The target is a DUF995 domain-containing protein from Hyphomicrobiales.

Target sequence: MRRLLQVLPLAALAAASPAQAVDQLDGPAIRRAFEGNTVSGRYTNGGVFTEYHHVDGRALGHNGWQPNRDACWTTRASDVCYYYGPQENRTVHCFTVELSNKLYVLRNRSNGQINALASIEPGNPRSHGDGGEPWHCDGLISRAKPQPLTPRPAALRAPPADR

Starting antibody Fv, numbered sequentially along each chain: VH: QVQLQESGPGLVKPSETLSLTCTVSGGSISDGLWSWIRQPPGKGLEWIGYIYASELTVYNPSLRSRVTISVDTSKNQFSLKLSSVTAADTAVYYCAREELGRSAAHRWFLIWGQGTMVTVSS VL: DIQMTQSPSSLSASVGDRVTITCQASQDIGNYLNWYQQKPGKAPKLLIYDASKLQTGVPSRFSGSGSGTDFTFTISSLQPEDIATYYCQQSRDFPATFGLGTKVDIK

This is the structural model for those sequences.
């Protein structure tokens, strides 16, 4: 789901507006908000998602269609990055994060377009876990993997919709 | 408390563009998901689309090719334009603010304008 | 699009009666379902969100239940001021879609 039409960003962007109510978060601020918590919301095509951000770098969620049991996440200086996708074609996806009121806005790093609108739920209220599946994070985090734990699976997706 | 009021012409000729404005008071247009919803006389409700932050629009696929929703931040207003109207576009048009639950995936239309009737007729 | 089928399309009942309205989704929508009341000439008013949660200020005689595809809205003791049309609305997928409404009258 990597589409790009959606917004009149341009005209509305008359971006000269100084009355902006958004805070763009740096990596440490994103980590403080996401780590140990569940990010939940909708992609711009309307699809729902939930994703628990484990302190060890696992990203365990559900994208409305299937769980994601082996994704991982980390922050960089100014964004958050995830490593997921089909095992034969797994890639890194990075997003900037803005906070407007209580709403987190995730933007694709690659094109600046809004990818999702989300909120933070404390902890892991949906008990997302990895289901004992091997954790594959070499494309994002170069450290040794933690030992598998008892938690269970989750997922993130980009279904059909461009989505 | 946030309040919404629709305004615009009540009569539009076929093939022309329907244009409505919703004035937001008691809150900032920057702080919400702002929707248009319509209801043909004696019939059910149809969601048209929403705009967030003057930037992200999402439209009902059935209307997407004819709809533009935009924001004027300086007037604290958002607008609907629906092009190439026909008699089938005759309806009461509502603006509404969506509210989000504990999860931003759960949404509902909590705050509504009073509605404005638009008739498409020769 | 997710289609919402409401039943009945209309009903008449006496003051004090229990009224039940059903709503069926064309696919699983979890608890992403809301109920609205609309009086003639007025905008819809939210009564129930997330299938079963009562909006602030709404009388407790109104309730909702269900998940997945089948949902029920109940007025435990119908009052004269409850004459209205009631709509269900799914918020699972875009576009948001509504049932066709159930008109409730007092006989």
């Amino acid at each position: 789901m990597r589409r790009l039409l959606q917004v009149l960003p341009l005209a509305a962007l008359a971006a000269a507006s100084p009355a902006q109510a958004v805070d763009q978060l740096d990596g440490p601020a994103i980590r403080r908000a996401f780590e140990g918590n569940t990010v939940s919301g909708r992609y711009t095509n309307g699809g729902v998602f939930t994703e628990y951000h484990h302190v060890d770098g696992r990203a365990l969620g559900h994208n409305g269609w299937q769980p994601n049991r082996d994704a991982c996440w980390t922050t960089r200086a100014s964004d958050v990055c995830y490593y997921y996708g089909p095992q034969e074609n797994r890639t890194v996806h990075c997003f900037t994060v803005e906070l407007s009121n209580k709403l987190y806005v995730l933007r694709n790093r690659s094109n600046g377009q809004i990818n999702a609108l989300a909120s933070i739920e404390p902890g892991n209220p949906r008990s997302h876990g990895d289901g004992g599946e091997p954790w594959h994070c070499d494309g994002l985090i170069s450290r040794a993997k933690p030992q598998p734990l008892t938690p269970r699976p989750a997922a993130l997706r980009a279904p059909p919709a461009d989505r | 408390q946030v309040q919404l009021q629709e305004s615009g012409p009540g009569l539009v000729k076929p093939s022309e563009t329907l244009s409505l404005t919703c004035t937001v008071s008691g809150g900032s247009i920057s702080d919400g998901l702002w929707s248009w919803i319509r209801q043909p006389p004696g019939k059910g409700l149809e969601w048209i689309g929403y705009i967030y932050a003057s930037e992200l629009t999402v439209y009902n696929p059935s209307l997407r090719s004819r709809v533009t929703i935009s924001v004027d931040t300086s007037k604290n207003q958002f607008s609907l334009k629906l092009s190439s109207v026909t008699a089938a576009d005759t309806a009461v048009y509502y603006c509404a603010r969506e509210e989000l639950g504990r999860s931003a995936a759960h949404r509902w239309f909590l705050i509504w304008g009073q509605g404005t009737m638009v008739t498409v007729s020769s | 699009d997710i289609q919402m089928t409401q039943s009945p399309s209309s009903l008449s009942a006496s003051v004090g009666d229990r009224v039940t309205i059903t709503c069926q989704a064309s696919q699983d929508i979890g608890n992403y379902l809301n109920w609205y009341q609309q009086k003639p000439g007025k905008a819809p008013k939210l009564l129930i969100y997330d299938a079963s949660k009562l909006q602030t200020g709404v009388p407790s005689r109104f309730s909702g239940s269900g998940s997945g595809t089948d949902f029920t809205f109940t007025i435990s003791s119908l009052q004269p001021e409850d004459i209205a049309t009631y709509y269900c609305q799914q918020s699972r997928d875009f576009p948001a879609t509504f049932g066709l409404g159930t008109k409730v009258d007092i006989k």

All structures and binding effects described here are computed predictions, not laboratory measurements.

## Trial 1: light Y32N

Light Y32, in CDR-L1, rests against target V48. Replacing it with asparagine is expected to hurt greatly, and the starting design remains the reference. The model cannot place the variant reliably, so its contacts are unknown. A short polar side chain probably cannot cover the hydrophobic valine as an aromatic ring does.

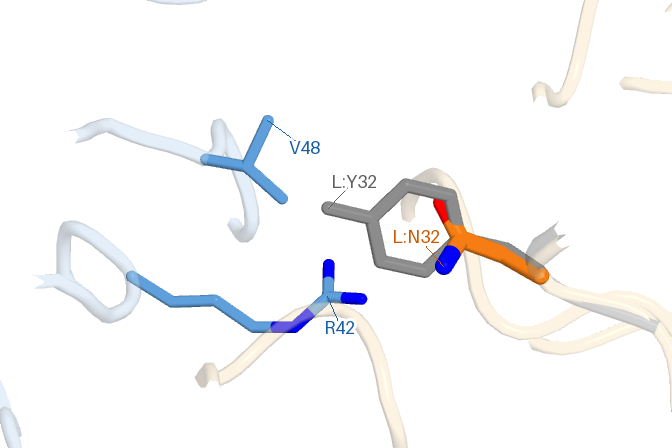
Light Y32N laid onto the earlier pose, with the old side chain gray, the new one orange, and target R42 and V48 blue. Each close-up shows one of several predicted models, with close polar atoms joined by dashes; the discussion ignores those that don't recur across predictions.

## Trial 2: light F94Y

Light F94, in CDR-L3, lies against target loop residues N45 and G46. Tyrosine here is predicted to be beneficial and enters the reference. The ring stays on G46, while heavy D31 gains a hydrogen bond to target N101 and heavy Y52 reaches target I114. The added hydroxyl has no evident partner, so the gain may reflect a small shift in the pose.

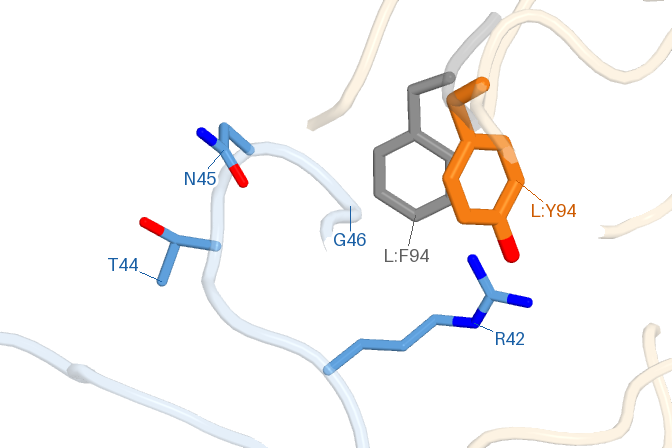
Light F94Y beside target R42, T44, N45 and G46.

## Trial 3: heavy R102E

Heavy R102, in CDR-H3, forms a backbone hydrogen bond with target S119. The charge reversal comes out ahead in the prediction and is kept. Glutamate makes the same bond, which needs no particular side chain, so the contacts do not explain the improvement.

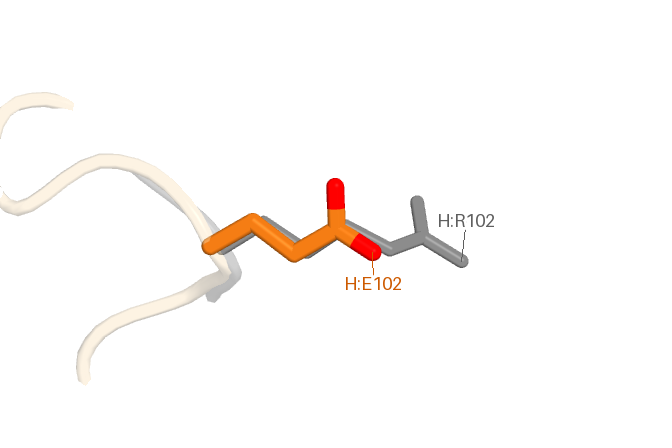
Heavy R102E, with no target residue close enough to be drawn.

## Trial 4: heavy E55W, light Y94Q

Heavy E55, in CDR-H2, forms a salt bridge with target R107 and touches target I114; light Y94 now contacts target R42 and G46. The double mutant is less likely to bind, by the model, and is discarded.

W55 lies against target V105 and I114, and Q94 makes a backbone hydrogen bond with G46. Heavy S30, D31 and Y52 gain polar contacts along target S100 to K102, while heavy L56 leaves target T44. Losing the R107 salt bridge or the ring at light 94 could outweigh these gains, but the effects cannot be separated.

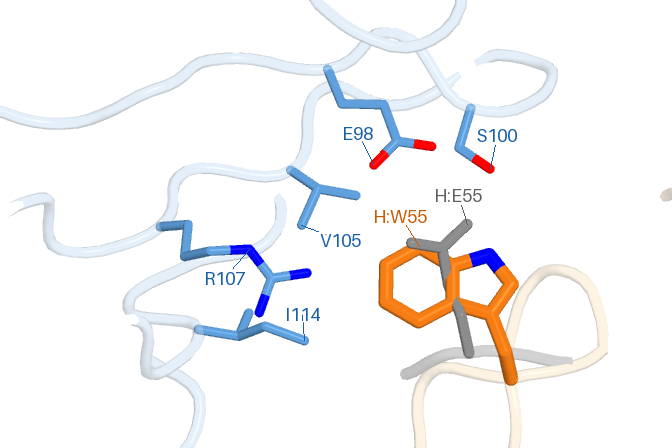
Heavy E55W near target V105, R107 and I114, with the old binder laid onto the new pose.

## Trial 5: heavy A53G, light S91N

Heavy A53, in CDR-H2, has no consistent target contact, whereas light S91, in CDR-L3, makes a backbone hydrogen bond with target R42. Together the mutations are expected to help, and both are carried forward. G53 still makes no steady contact, N91 preserves the bond, and light Y94 loses touch with R42. These contacts neither explain the gain nor single out one mutation.

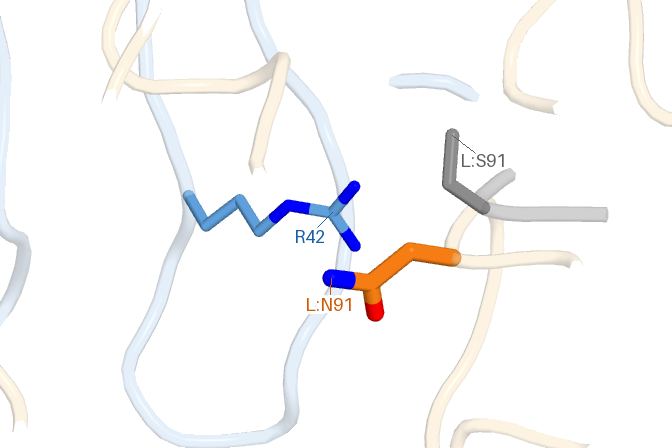
Light S91N next to target R42.

## Trial 6: heavy S103N/R107L

In CDR-H3, heavy S103 hydrogen-bonds to target S40, and heavy R107 lies against target R42 despite their shared positive charge. The pair comes out behind in the prediction and is dropped. N103 touches target S40 and E121 without the hydrogen bond, L107 only grazes R42, and heavy E102 loses its bond to target S119. Either mutation might unseat the loop.

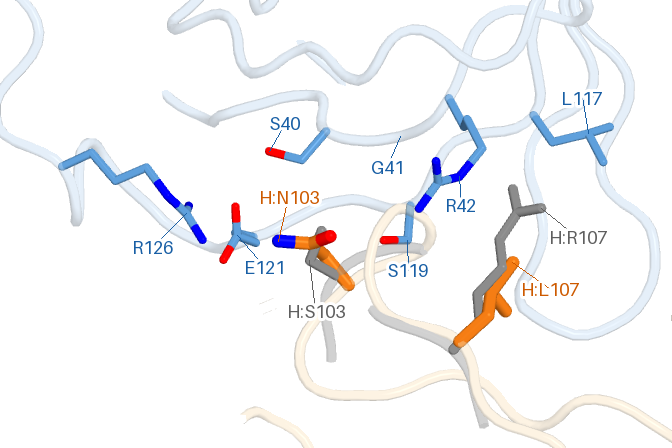
Heavy S103N/R107L among target S40, R42, S119 and E121.

## Trial 7: heavy A105M

Heavy A105, in CDR-H3, sits against target G41 and V48 and forms a backbone hydrogen bond with target R42. Methionine is predicted to be deleterious, leaving the reference unchanged. It keeps those contacts and adds target S40 and T50, but the bonds from heavy E102 to target S119 and heavy S103 to S40 disappear. The longer side chain probably pushes its neighbors out of position.

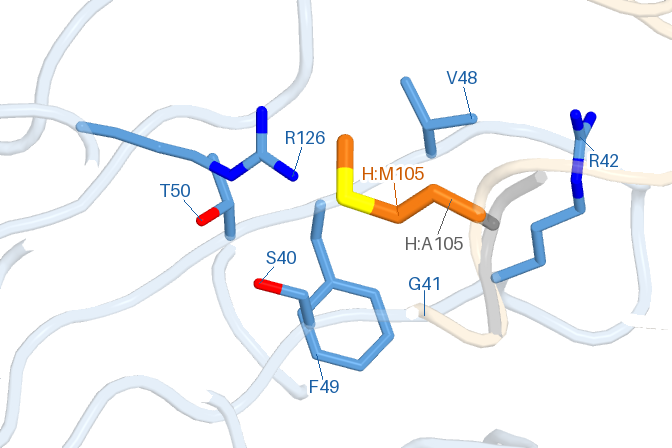
Heavy A105M beside target S40, G41, V48 and T50.

## Trial 8: heavy S30G/Y52Q

Heavy S30, in CDR-H1, only brushes target S100, while heavy Y52, in CDR-H2, covers target L103, V105 and L117. By the model, this variant is far less likely to bind, and it is set aside. G30 remains peripheral, Q52 loses V105, and heavy E102 loses its bond to target S119. Removing an aromatic ring from these hydrophobic strand residues is the likelier cause, although S30G may contribute.

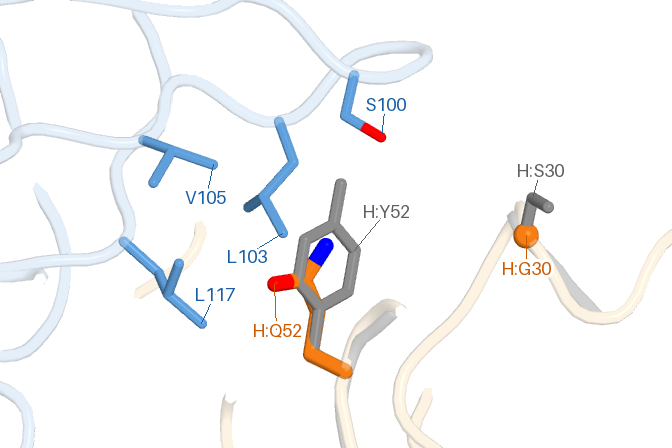
Heavy S30G/Y52Q near target S100, L103, V105 and L117, with the old binder laid onto the new pose.

## Trial 9: heavy R107L

Heavy R107, which lies along target R42, now changes on its own. The mutation is expected to hurt and is not retained. Leucine still contacts R42, and light R92 gains contact with target G64, but heavy E102 and S103 lose their hydrogen bonds to the target. Arginine may support the shape of CDR-H3, and neighboring arginines can stack despite their charges. This mutation could account for the setback in trial 6, leaving the effect of S103N unresolved.

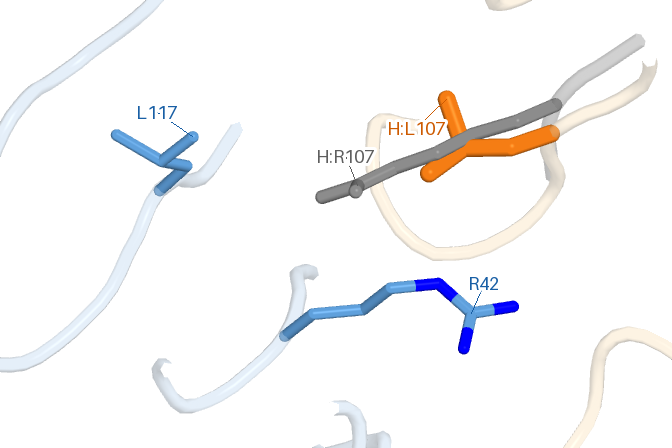
Heavy R107L with target R42 and L117.

## Trial 10: heavy D31Q, light N91W

Heavy D31, in CDR-H1, touches target N101, and light N91 makes its backbone hydrogen bond with target R42. The combination falls behind the reference in the prediction and is rejected. Both contacts survive, and W91 also presses against R42. The lost negative charge or the bulk of tryptophan might be responsible, but the contacts give no clear answer.

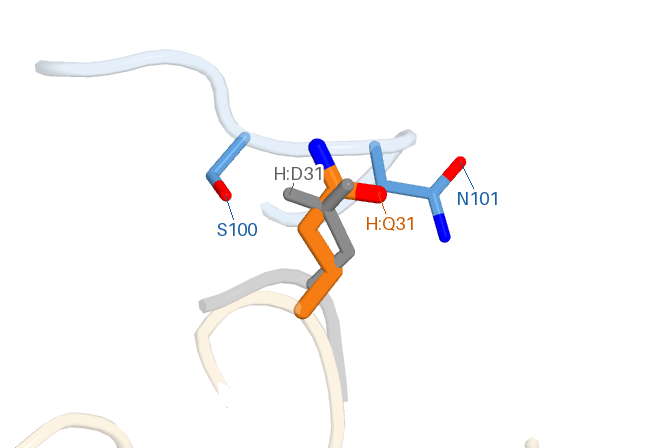
Heavy D31Q beside target S100 and N101.

## Trial 11: heavy A105N

Asparagine replaces heavy A105, which rests on target G41 and V48. The prediction rates the mutation deleterious, so alanine stays. N105 adds contact with target S40 and a hydrogen bond to the G41 backbone. However, heavy S103 switches its bond from S40 to target E121, and heavy E102 lets go of target S119. Since polar asparagine and nonpolar methionine disrupt the same bonds, size seems to be the problem.

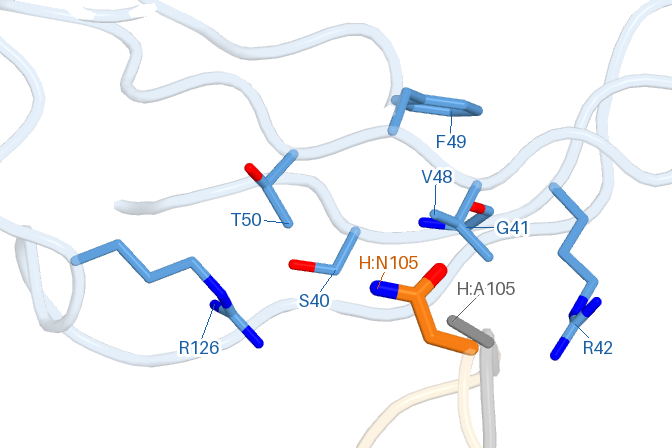
Heavy A105N beside target S40, G41, R42 and V48.

## Trial 12: heavy L100F

Heavy L100, in CDR-H3, makes only marginal contact with target L103. With phenylalanine the design is more likely to bind, by the model, and it becomes the reference. F100 settles against target K102 and L103. The larger ring probably fills vacant space, meeting the leucine and the nonpolar stem of the lysine.

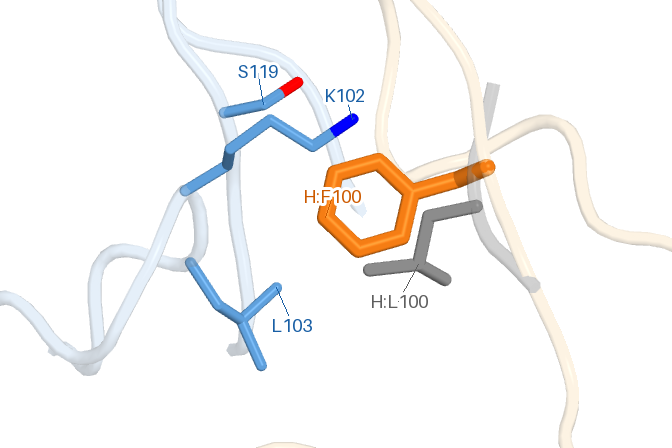
Heavy L100F with target K102, L103 and S119.

## Trial 13: light D93F

Light D93, in CDR-L3, just reaches target R42. Phenylalanine is predicted to be neutral and is not adopted. It finds no lasting target contact, which suggests that this side chain contributes little to the interface.

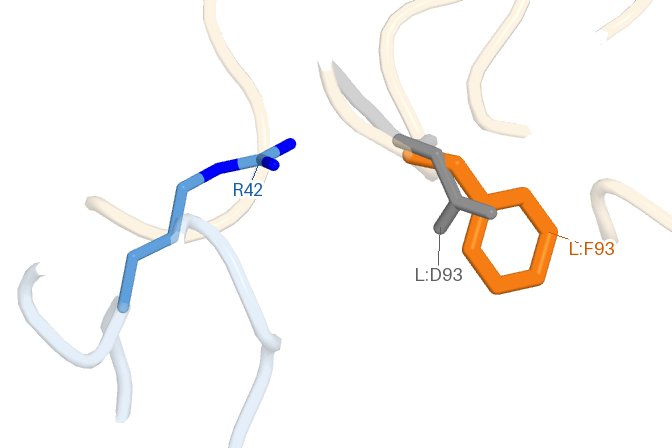
Light D93F near target R42.

## Trial 14: light Y32W

Light Y32, the ring against target V48, becomes tryptophan. The variant comes out about level in the prediction, and the reference keeps tyrosine. W32 maintains the contact with V48. Taken with Y32N, this suggests that the site needs a broad hydrophobic face, which either ring supplies.

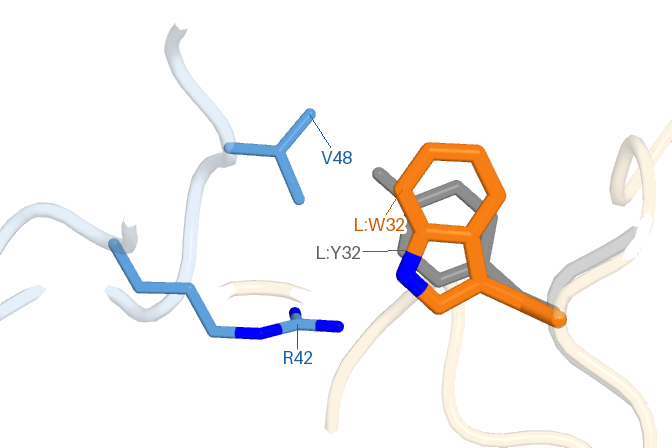
Light Y32W with target R42 and V48.

## Trial 15: heavy A105L, light Y94F

Heavy A105 fits against target G41 and V48, and light Y94 against target G46. Changing both is expected to hurt greatly, and neither mutation is kept. L105 adds target S40 and F94 regains target N45, but heavy F100 loses target K102, and heavy E102 parts from target S119 and E121. Crowding at heavy 105 and the reversal of trial 2 probably both contribute, in unknown proportions.

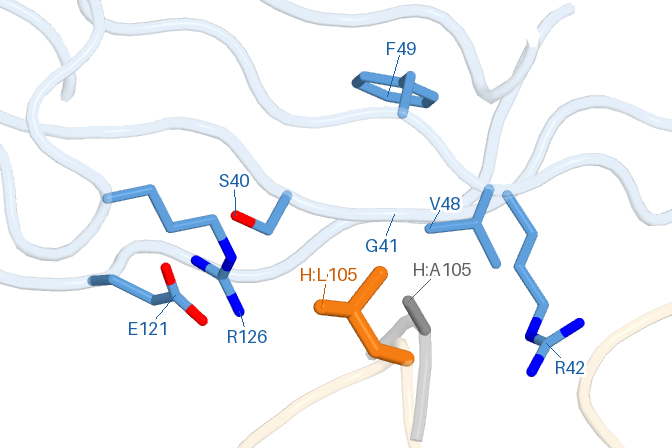
Heavy A105L beside target S40, G41, V48 and E121.

## Trial 16: heavy Y52F

Heavy Y52 contacts target L103, V105, I114 and L117. Removing its hydroxyl is expected to make little difference, and the reference stands. F52 keeps all these contacts, and heavy D31 picks up target N101. The ring, rather than the hydroxyl, appears to be what this hydrophobic patch needs.

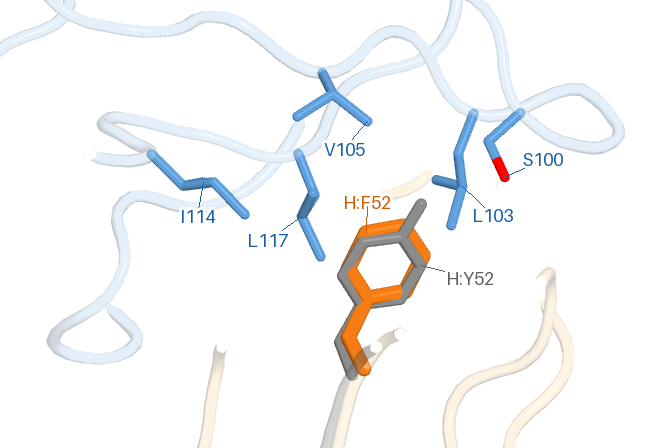
Heavy Y52F against target L103, V105, I114 and L117.

## The resulting design

The best design, from trial 12, carries heavy A53G/L100F/R102E and light S91N/F94Y. It comes out far ahead of the start in the prediction, with a confidently modelled interface.

Final sequence: VH: QVQLQESGPGLVKPSETLSLTCTVSGGSISDGLWSWIRQPPGKGLEWIGYIYGSELTVYNPSLRSRVTISVDTSKNQFSLKLSSVTAADTAVYYCAREEFGESAAHRWFLIWGQGTMVTVSS VL: DIQMTQSPSSLSASVGDRVTITCQASQDIGNYLNWYQQKPGKAPKLLIYDASKLQTGVPSRFSGSGSGTDFTFTISSLQPEDIATYYCQQNRDYPATFGLGTKVDIK

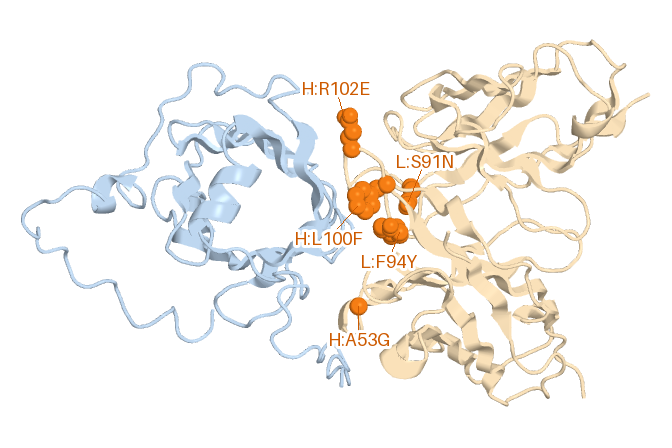
The whole final complex, with the target pale blue, the binder pale orange and side chains that differ from the start as orange spheres.

The predictions favor aromatic rings over the target's hydrophobic surfaces: tyrosine or phenylalanine at heavy 52 for L103, V105, I114 and L117, phenylalanine at heavy 100 for K102 and L103, and tyrosine or tryptophan at light 32 for V48. Tyrosine is preferred at light 94, against target G46. Heavy L56, never varied, adds nonpolar contact, and heavy E55 pairs with target R107, though its value is not isolated.

The predictions also favor a closely seated CDR-H3, with alanine at heavy 105, arginine at heavy 107 and heavy S103 bonded to target S40. Backbone hydrogen bonds tie heavy E102 and A104 to target S119, and heavy A105, light N91 and light R92 to target R42. Glutamate is preferred over arginine at heavy 102 despite nearby target E121, so like charges alone are a poor reason to mutate. The changes to avoid are replacing the rings with smaller polar side chains, enlarging heavy 105, and adding contacts at the expense of the CDR-H3 hydrogen bonds.